The binder covered a mostly helical face of a PRD domain-containing protein from Ligilactobacillus agilis, where exposed aromatic and aliphatic side chains lay among charged ones.

Target sequence: MNFIKNFNNNAALVADQAGNEWIVLGKGVGFGQKLGQPIDEAKIERRFKTAGSDDTTLATIKSVSPLTLEATSAAIKLIEAESPIRFDNFQYLALADHIDFAIIRSEGGIDMEDRALRWEVKRLFKQEYSLAKRVVKLINGLTGASLPASEEVLMTYHLVNAESDGAKVQDTVNYPSLK

Starting binder: MSILERFIESFGGRTEEEAKKAIEERYLEQDAEYIAFLISRYLERGGSPDNPDFQELVEHLAEVIEELAELRAQ

Folding the sequences together gives this model.
């Protein structure tokens, strides 16, 4: 695949040998690239074909930080290794958007910790909550963020939603409403 | 620049007070949607509505809905 342009160091637009355009994600996939150069395909962790992508896909990739993309990929690896939950490209972007906004919330002290510490959720969804705690710990370690305990509860929601294969997300929720 | 100043810019130059209300309203809306979805999922899995933790979750939804209504009335 040949380089067309960066969105950031971890996201680029590329063309394959047939001339199809792709958005590729991966650590360092866009770093130091020039137009027409072959990319290092070993760095590609996820790819989106532009011909089938909606405006939401591109908007999300443009808006999230490269550090968020790295943390999202690591979080998904942990979740898929320890559960039957699987993330398609849509669910990947939803999680990336959530993580990016969670980091922004933690930086600003915009935090509803008392409201988000719902002891009943921890007891009603024990397995998902236990995994969510490990996911938040992984994110904090990779990003240097200090996501509060309320983010463990919000992450539990995302895990429960991913188990539903996105049906409830499609019924009721515009993409930004889960931020 | 503070996180609040960033939110003011993203809301098209609203006042600090208008931005704080909009942020609070968004959080309450997300909480209501979140809690309502978890209630539905618990019951779909065959969870008992008599579980005290479930009853507390339903009460929390009612509290969030009331808070949201109060905020919007301002």
């Amino acid at each position: 695949m040949n380089f067309i342009k960066n969105f950031n160091n971890n996201a680029a637009l590329v063309a394959d040998q047939a001339g199809n355009e792709w958005i590729v994600l991966g650590k360092g996939v866009g770093f130091g690239q020039k137009l027409g150069q072959p990319i290092d395909e070993a760095k590609i962790e996820r790819r989106f074909k532009t011909a089938g992508s909606d405006d939401t896909t591109l908007a999300t990739i443009k808006s999230v930080s490269p550090l968020t993309l790295e943390a999202t990929s690591a979080a998904i690896k942990l979740i898929e290794a320890e559960s039957p939950i699987r993330f398609d490209n849509f669910q990947y972007l939803a999680l990336a958007d959530h993580i990016d906004f969670a980091i922004i919330r933690s930086e600003g002290g915009i935090d509803m910790e008392d409201r988000a510490l719902r002891w009943e959720v921890k007891r009603l969804f024990k397995q998902e909550y236990s995994l969510a705690k490990r996911v938040v710990k992984l994110i904090n370690g990779l990003t240097g963020a200090s996501l509060p305990a309320s983010e463990e509860v919000l992450m539990t929601y995302h895990l429960v939603n991913a188990e539903s294969d996105g049906a409830k997300v499609q019924d009721t929720v515009n993409y930004p409403s889960l931020k | 620049m503070s996180i609040l100043e960033r939110f003011i810019e993203s809301f098209g130059g609203r006042t600090e007070e208008e931005a704080k209300k909009a942020i609070e309203e968004r959080y309450l809306e997300q909480d209501a949607e979140y809690i309502a979805f978890l209630i539905s999922r618990y019951l779909e899995r065959g969870g008992s509505p008599d579980n005290p933790d479930f009853q507390e979750l339903v009460e929390h939804l009612a509290e969030v809905i009331e808070e949201l209504a109060e905020l919007r009335a301002q």

The binder had 74 residues in three helices. Helix 2 ran across the target, with helix 1 touching one end of the site and helix 3 the other. All structures and binding outcomes here were predicted by a model, and none was measured. Each design was built on the current lead, initially the starting binder, and compared with it. Every edit was to the binder.

## Design 1: I3V and E44S

In helix 1, Ile3 packed against the target's Ile104 and Ile110, while Glu44 in helix 2 had no lasting contact. The design ranked about level and was not kept. Val3 touched Phe101 and Ile110, apparently trading one hydrophobic contact for another, and Ser44 stayed clear.

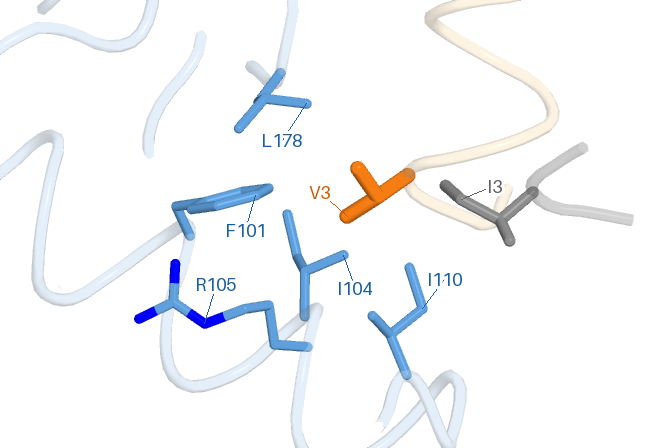
I3V near target Phe101, Ile104 and Ile110, with the old side chain gray, the new one orange and target residues blue. Dashes in these pictures mark polar contacts in a single prediction; some don't hold up in repeat predictions, and the text doesn't count them.

## Design 2: S2T

Ser2, just before helix 1, had no steady partner on the target. The ranking held, so the lead stayed. Thr2 found no partner either, which probably explained why an extra methyl group mattered little.

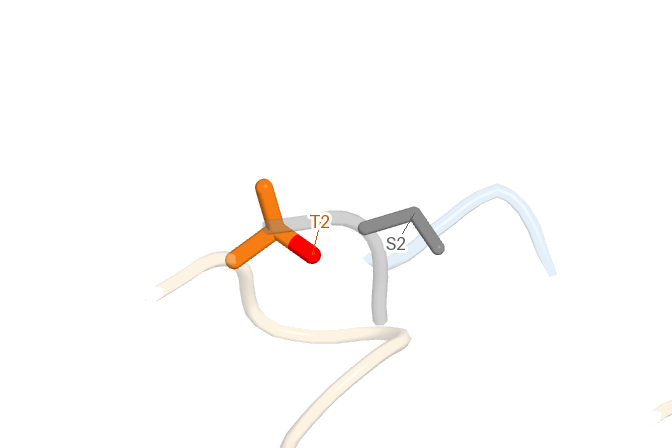
S2T, with no target residue near enough to draw.

## Design 3: R6K

Arg6 in helix 1 made no consistent target contact. Lysine ranked much the same and was dropped. It kept the positive charge and likewise stayed off the target.

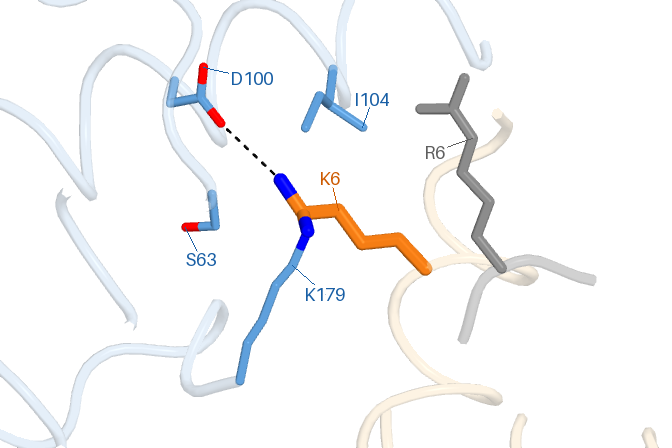
R6K beside target Asp100 and Ile104.

## Design 4: H60A

His60 in helix 3 hydrogen-bonded to the target's Glu120. With alanine, the design ranked far higher and became the current lead. Ala60 only grazed the target's Trp119, but the binder shifted, bringing its Asp31, Tyr34 and Ile35 against that ring. Removing the histidine's bulk may have allowed a fit worth more than the hydrogen bond.

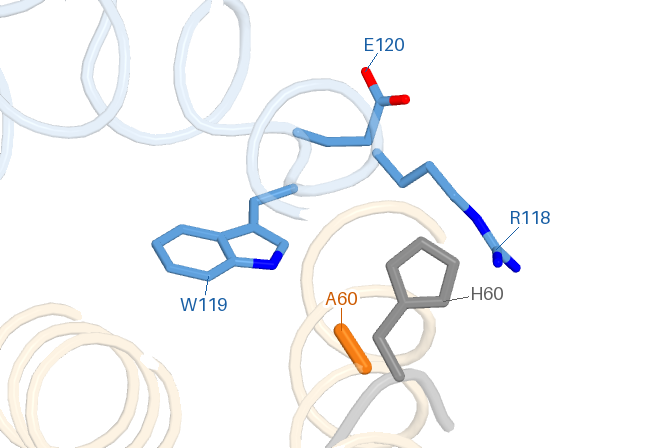
H60A with target Arg118, Trp119 and Glu120.

## Design 5: D31K

Asp31 in helix 2 formed a salt bridge with the target's Arg115 and lay against Trp119. Reversing the charge ranked higher, and the edit was carried forward. Lys31 hydrogen-bonded to the target's Met112 backbone, a suitable partner for a long amine-tipped side chain. The binder moved again, losing helix 2's Trp119 packing while Ile3 and Leu4 gained backbone hydrogen bonds to the target's Glu107. That anchoring of helix 1 may have contributed.

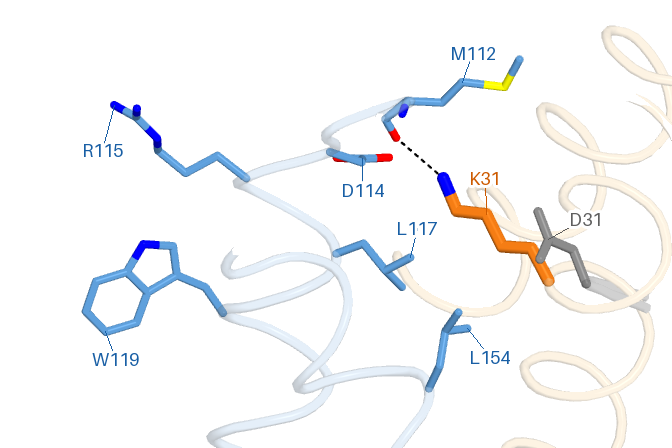
D31K among target Met112, Asp114, Arg115 and Trp119.

## Design 6: E24D and L38M

In helix 2, Glu24 rested on the target's Ile110 and Met112, and Leu38 on Phe125 and Val160. Together the edits ranked far lower and were discarded. Asp24 lost its contacts, perhaps being too short, while Met38 kept leucine's and added Tyr157. Neither edit was tried alone, so the cause remained open.

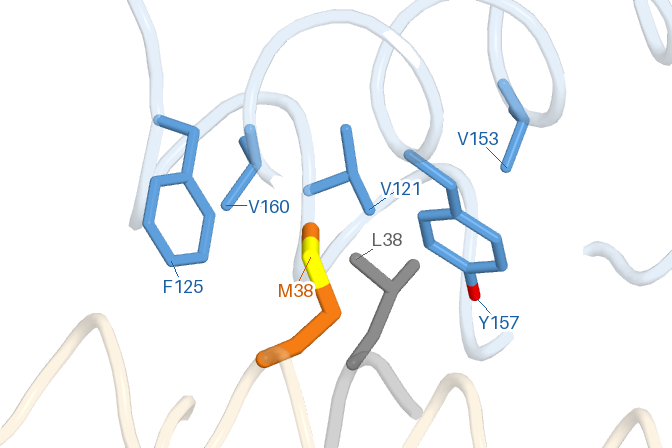
L38M near target Phe125, Tyr157 and Val160.

## Design 7: R26L and D53E

Arg26 in helix 2 paired with the target's Asp97 and packed on Phe101. Asp53 in helix 3 touched Glu120 and Leu124 and formed a salt bridge with Arg123. This design fell far below the current lead. Leu26 retained Phe101 but could not form a salt bridge, while Glu53 kept the same partners. The comparison could not separate their effects.

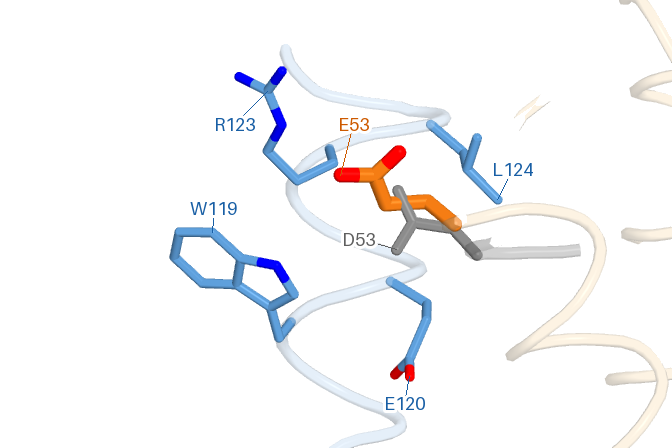
D53E with target Trp119, Glu120, Arg123 and Leu124.

## Design 8: D53E

Here only Asp53, the partner of the target's Arg123, was changed. The result again ranked far lower, so this edit sufficed for a large drop without R26L. Glu53 kept the salt bridge and Leu124 contact but left Glu120. The extra methylene may have upset the spacing, although the contacts hardly explained so large a loss.

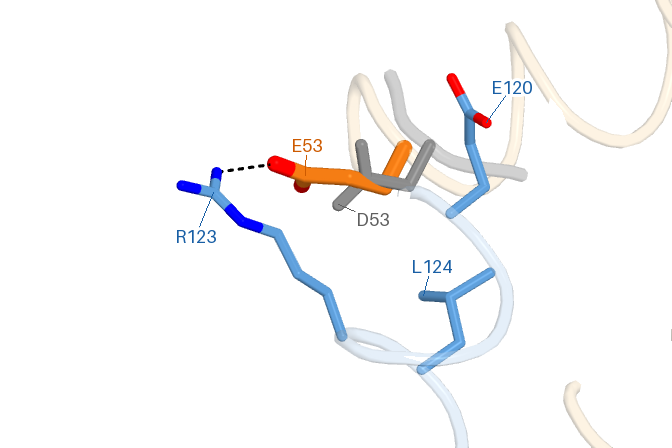
D53E beside target Glu120, Arg123 and Leu124.

## Design 9: Y34D

Tyr34, midway along helix 2, packed against the target's Leu154, Tyr157 and His158 and hydrogen-bonded to His158. Aspartate ranked far lower. It touched Tyr157 and hydrogen-bonded to Asn161, but the binder's Phe37 lost Tyr157. A small charged group was probably a poor substitute for a ring covering this largely nonpolar patch.

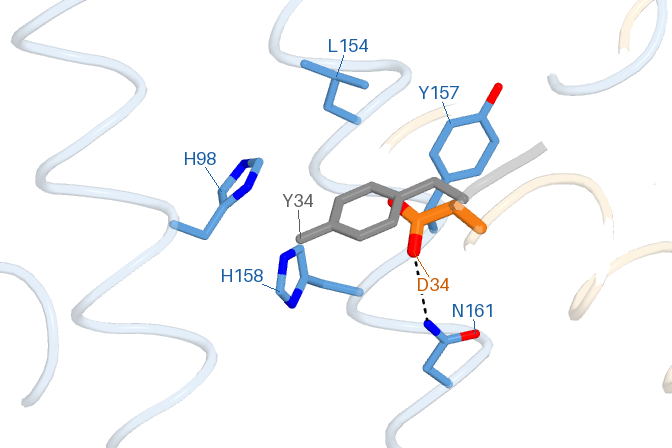
Y34D among target Leu154, Tyr157, His158 and Asn161.

## Design 10: E56D

Glu56 in helix 3 lay against the target's Glu120, placing like charges close together. Shortening it left the rank essentially unchanged, and the lead stood. Asp56 still touched Glu120, so any repulsion presumably persisted.

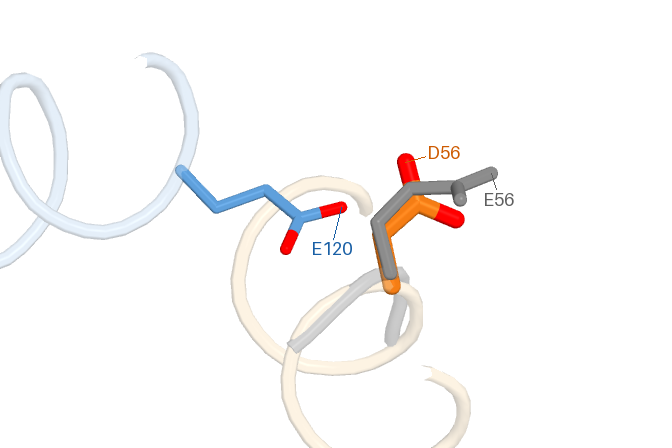
E56D next to target Glu120.

## Design 11: I23Y

Ile23 in helix 2 nestled among the target's Phe101, Ile104, Arg105 and Ile110. The tyrosine design ranked far lower. Tyr23 made no steady contact, the binder shifted, and helix 1 lost its hydrogen bonds to the target's Glu107. The ring was likely too large for the space.

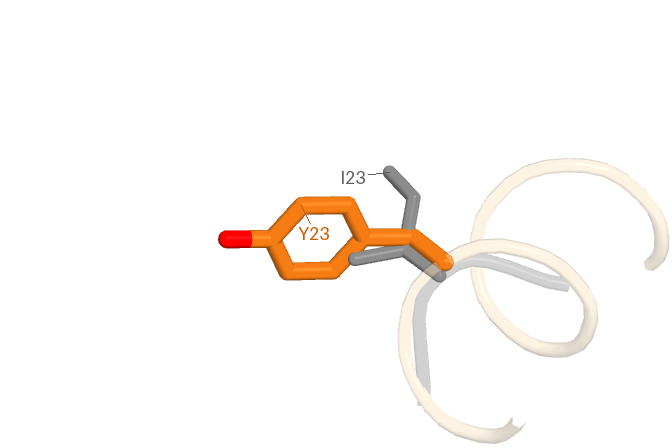
I23Y, with no target residue within drawing range.

## Design 12: R45S

Arg45, late in helix 2, packed on the target's Phe125 and formed salt bridges with Glu128 and Glu163. Serine ranked lower. It reached none of them, suggesting that this acidic edge rewarded length and positive charge.

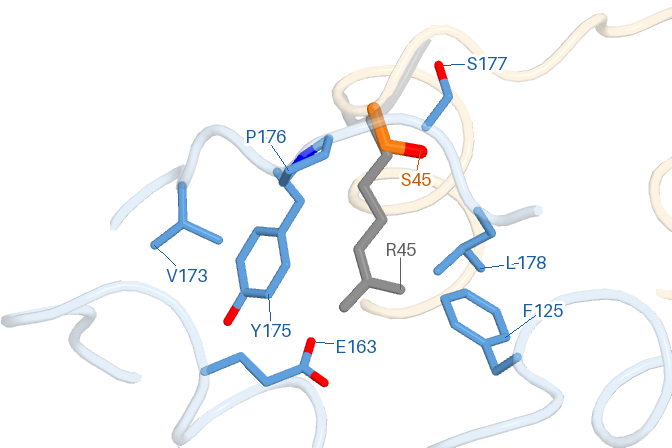
R45S near target Phe125 and Glu163.

## Design 13: Y42R and L57Y

Tyr42 in helix 2 and Leu57 in helix 3 both touched the target's Leu124. Replacing both ranked far lower. The model could not place this binder reliably, so its contacts were unknown. Added charge or bulk around Leu124 could have been responsible, but neither edit was isolated.

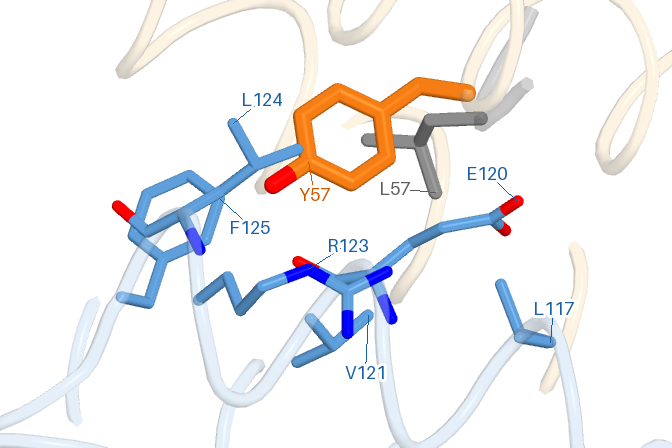
L57Y laid onto the earlier design's pose, near target Glu120, Val121 and Leu124.

## Design 14: R26W

Arg26 had its salt bridge to the target's Asp97 and its packing on Phe101. Tryptophan put the design far below the current lead. The binder shifted, Trp26 met the target's Tyr175 instead, and helix 1 let go of Glu107. Lost charge pairing, added bulk or both probably disrupted the fit.

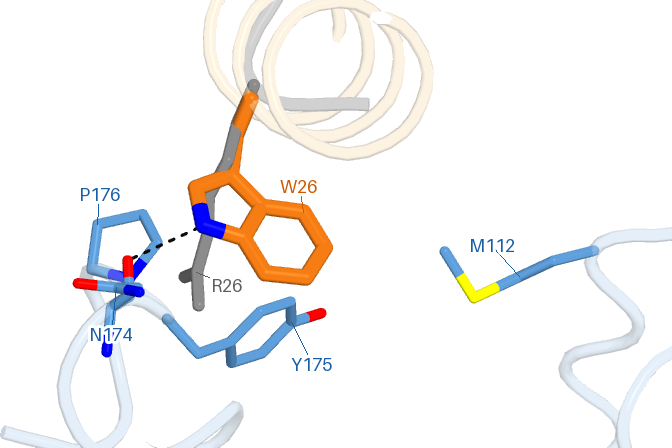
R26W with target Met112, Asn174, Tyr175 and Pro176.

## Design 15: I23V

This edit trimmed Ile23, which touched the target's Phe101, Ile104, Arg105 and Ile110. The rank barely moved, and isoleucine was retained. Val23 kept Phe101 and Ile110, while the binder's Phe7 and Tyr27 gained contact with Phe101, possibly compensating. The site seemed to accept a smaller branched residue far more readily than tyrosine.

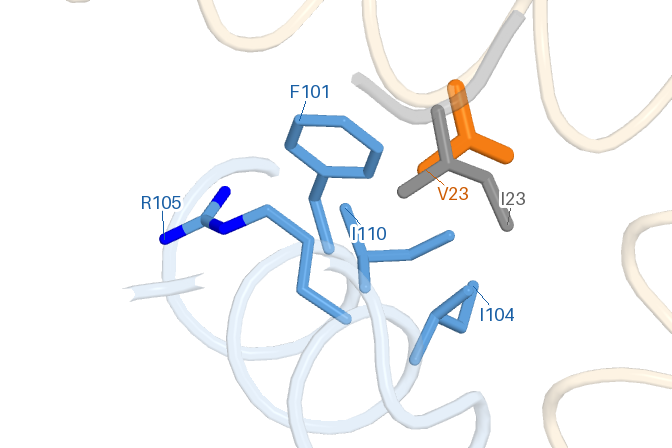
I23V among target Phe101, Ile104, Arg105 and Ile110.

## Design 16: L57H

Leu57 in helix 3 rested on the target's Leu124. Histidine ranked far lower. It touched Arg118, Glu120, Val121 and Tyr157, hydrogen-bonding to the last, but left Leu124. Meanwhile the binder's Tyr34 lost Leu154 and Phe37 lost Tyr157. The polar ring apparently gained its contacts at the expense of better hydrophobic packing.

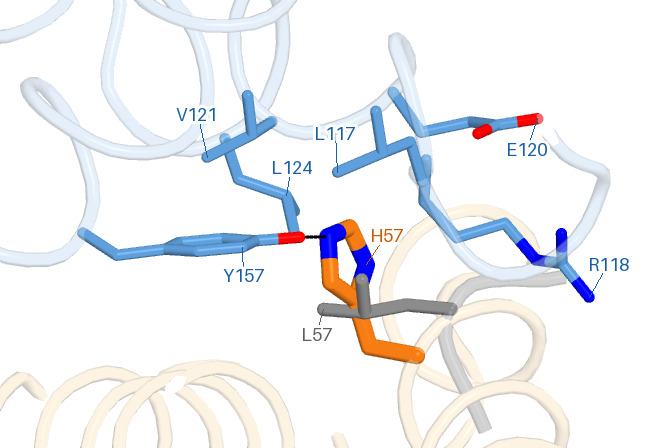
L57H near target Arg118, Glu120, Val121, Leu124 and Tyr157.

## Design 17: S40R and E56G

Ser40 in helix 2 had no steady target contact, and Glu56 sat beside the target's like-charged Glu120. The pair ranked higher and became the current lead. Arg40 made no lasting contact, and Gly56 only brushed Glu120. Elsewhere, the binder's Tyr27 gained Ile110 and Asp111, and Gln30 hydrogen-bonded to His98. Relieved repulsion would fit the neutral E56D result, but neither edit could be credited alone.

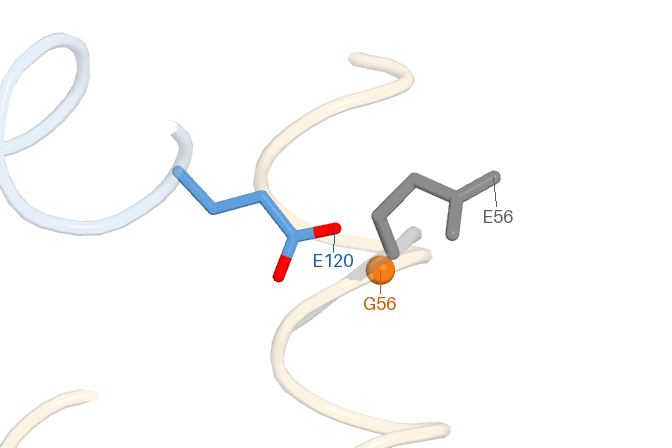
E56G beside target Glu120.

## Design 18: L4F

Leu4 in helix 1 packed on the target's Glu107 and hydrogen-bonded to it through the backbone. Phenylalanine ranked about equal and was not adopted. It kept that bond and added Ile104 and Gly108, but the binder's Tyr27 lost Ile110 and Gln30 lost His98, perhaps cancelling the gain.

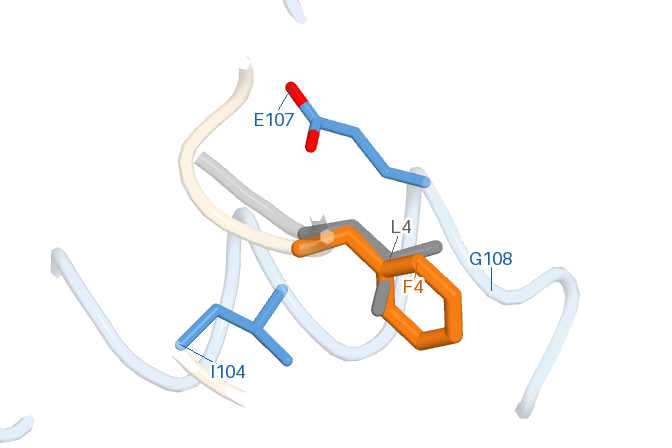
L4F with target Ile104, Glu107 and Gly108.

## What the predictions favored

Design 17 was the best overall, carrying H60A, D31K, S40R and E56G. It ranked far higher than the start, with a confidently predicted interface.

Final binder: MSILERFIESFGGRTEEEAKKAIEERYLEQKAEYIAFLIRRYLERGGSPDNPDFQGLVEALAEVIEELAELRAQ

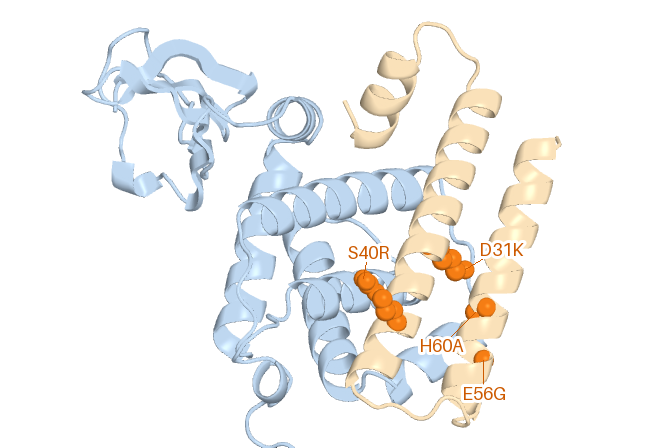
The final complex, with the target pale blue, the binder pale orange and changed side chains as orange spheres.

The predictions favored a hydrophobic strip along helix 2. Binder position 23 suited isoleucine or valine against the target's Phe101 and Ile110, and position 34 suited tyrosine against Leu154, Tyr157 and His158. The binder's Phe37, Leu38, Tyr42 and Leu57 continued the packing across Tyr157, Val160, Phe125 and Leu124, though only Leu57 was tested alone.

Around that strip, the model preferred specific polar partners: binder Arg26 for target Asp97, Lys31 for the Met112 backbone, Arg45 for Glu128 and Glu163, and a short Asp53 for Arg123. The start of helix 1 held the target's Glu107 by hydrogen bonds and tolerated conservative edits. Near the target's Glu120, the predictions favored a small residue at 60 and possibly no acid at 56.

They disfavored large rings at 23 and 26, aspartate at 34, serine at 45, glutamate at 53 and histidine at 57. New contacts alone did not ensure better predicted binding: a salt bridge from binder Lys31 to target Asp114 appeared in several designs that ranked far lower.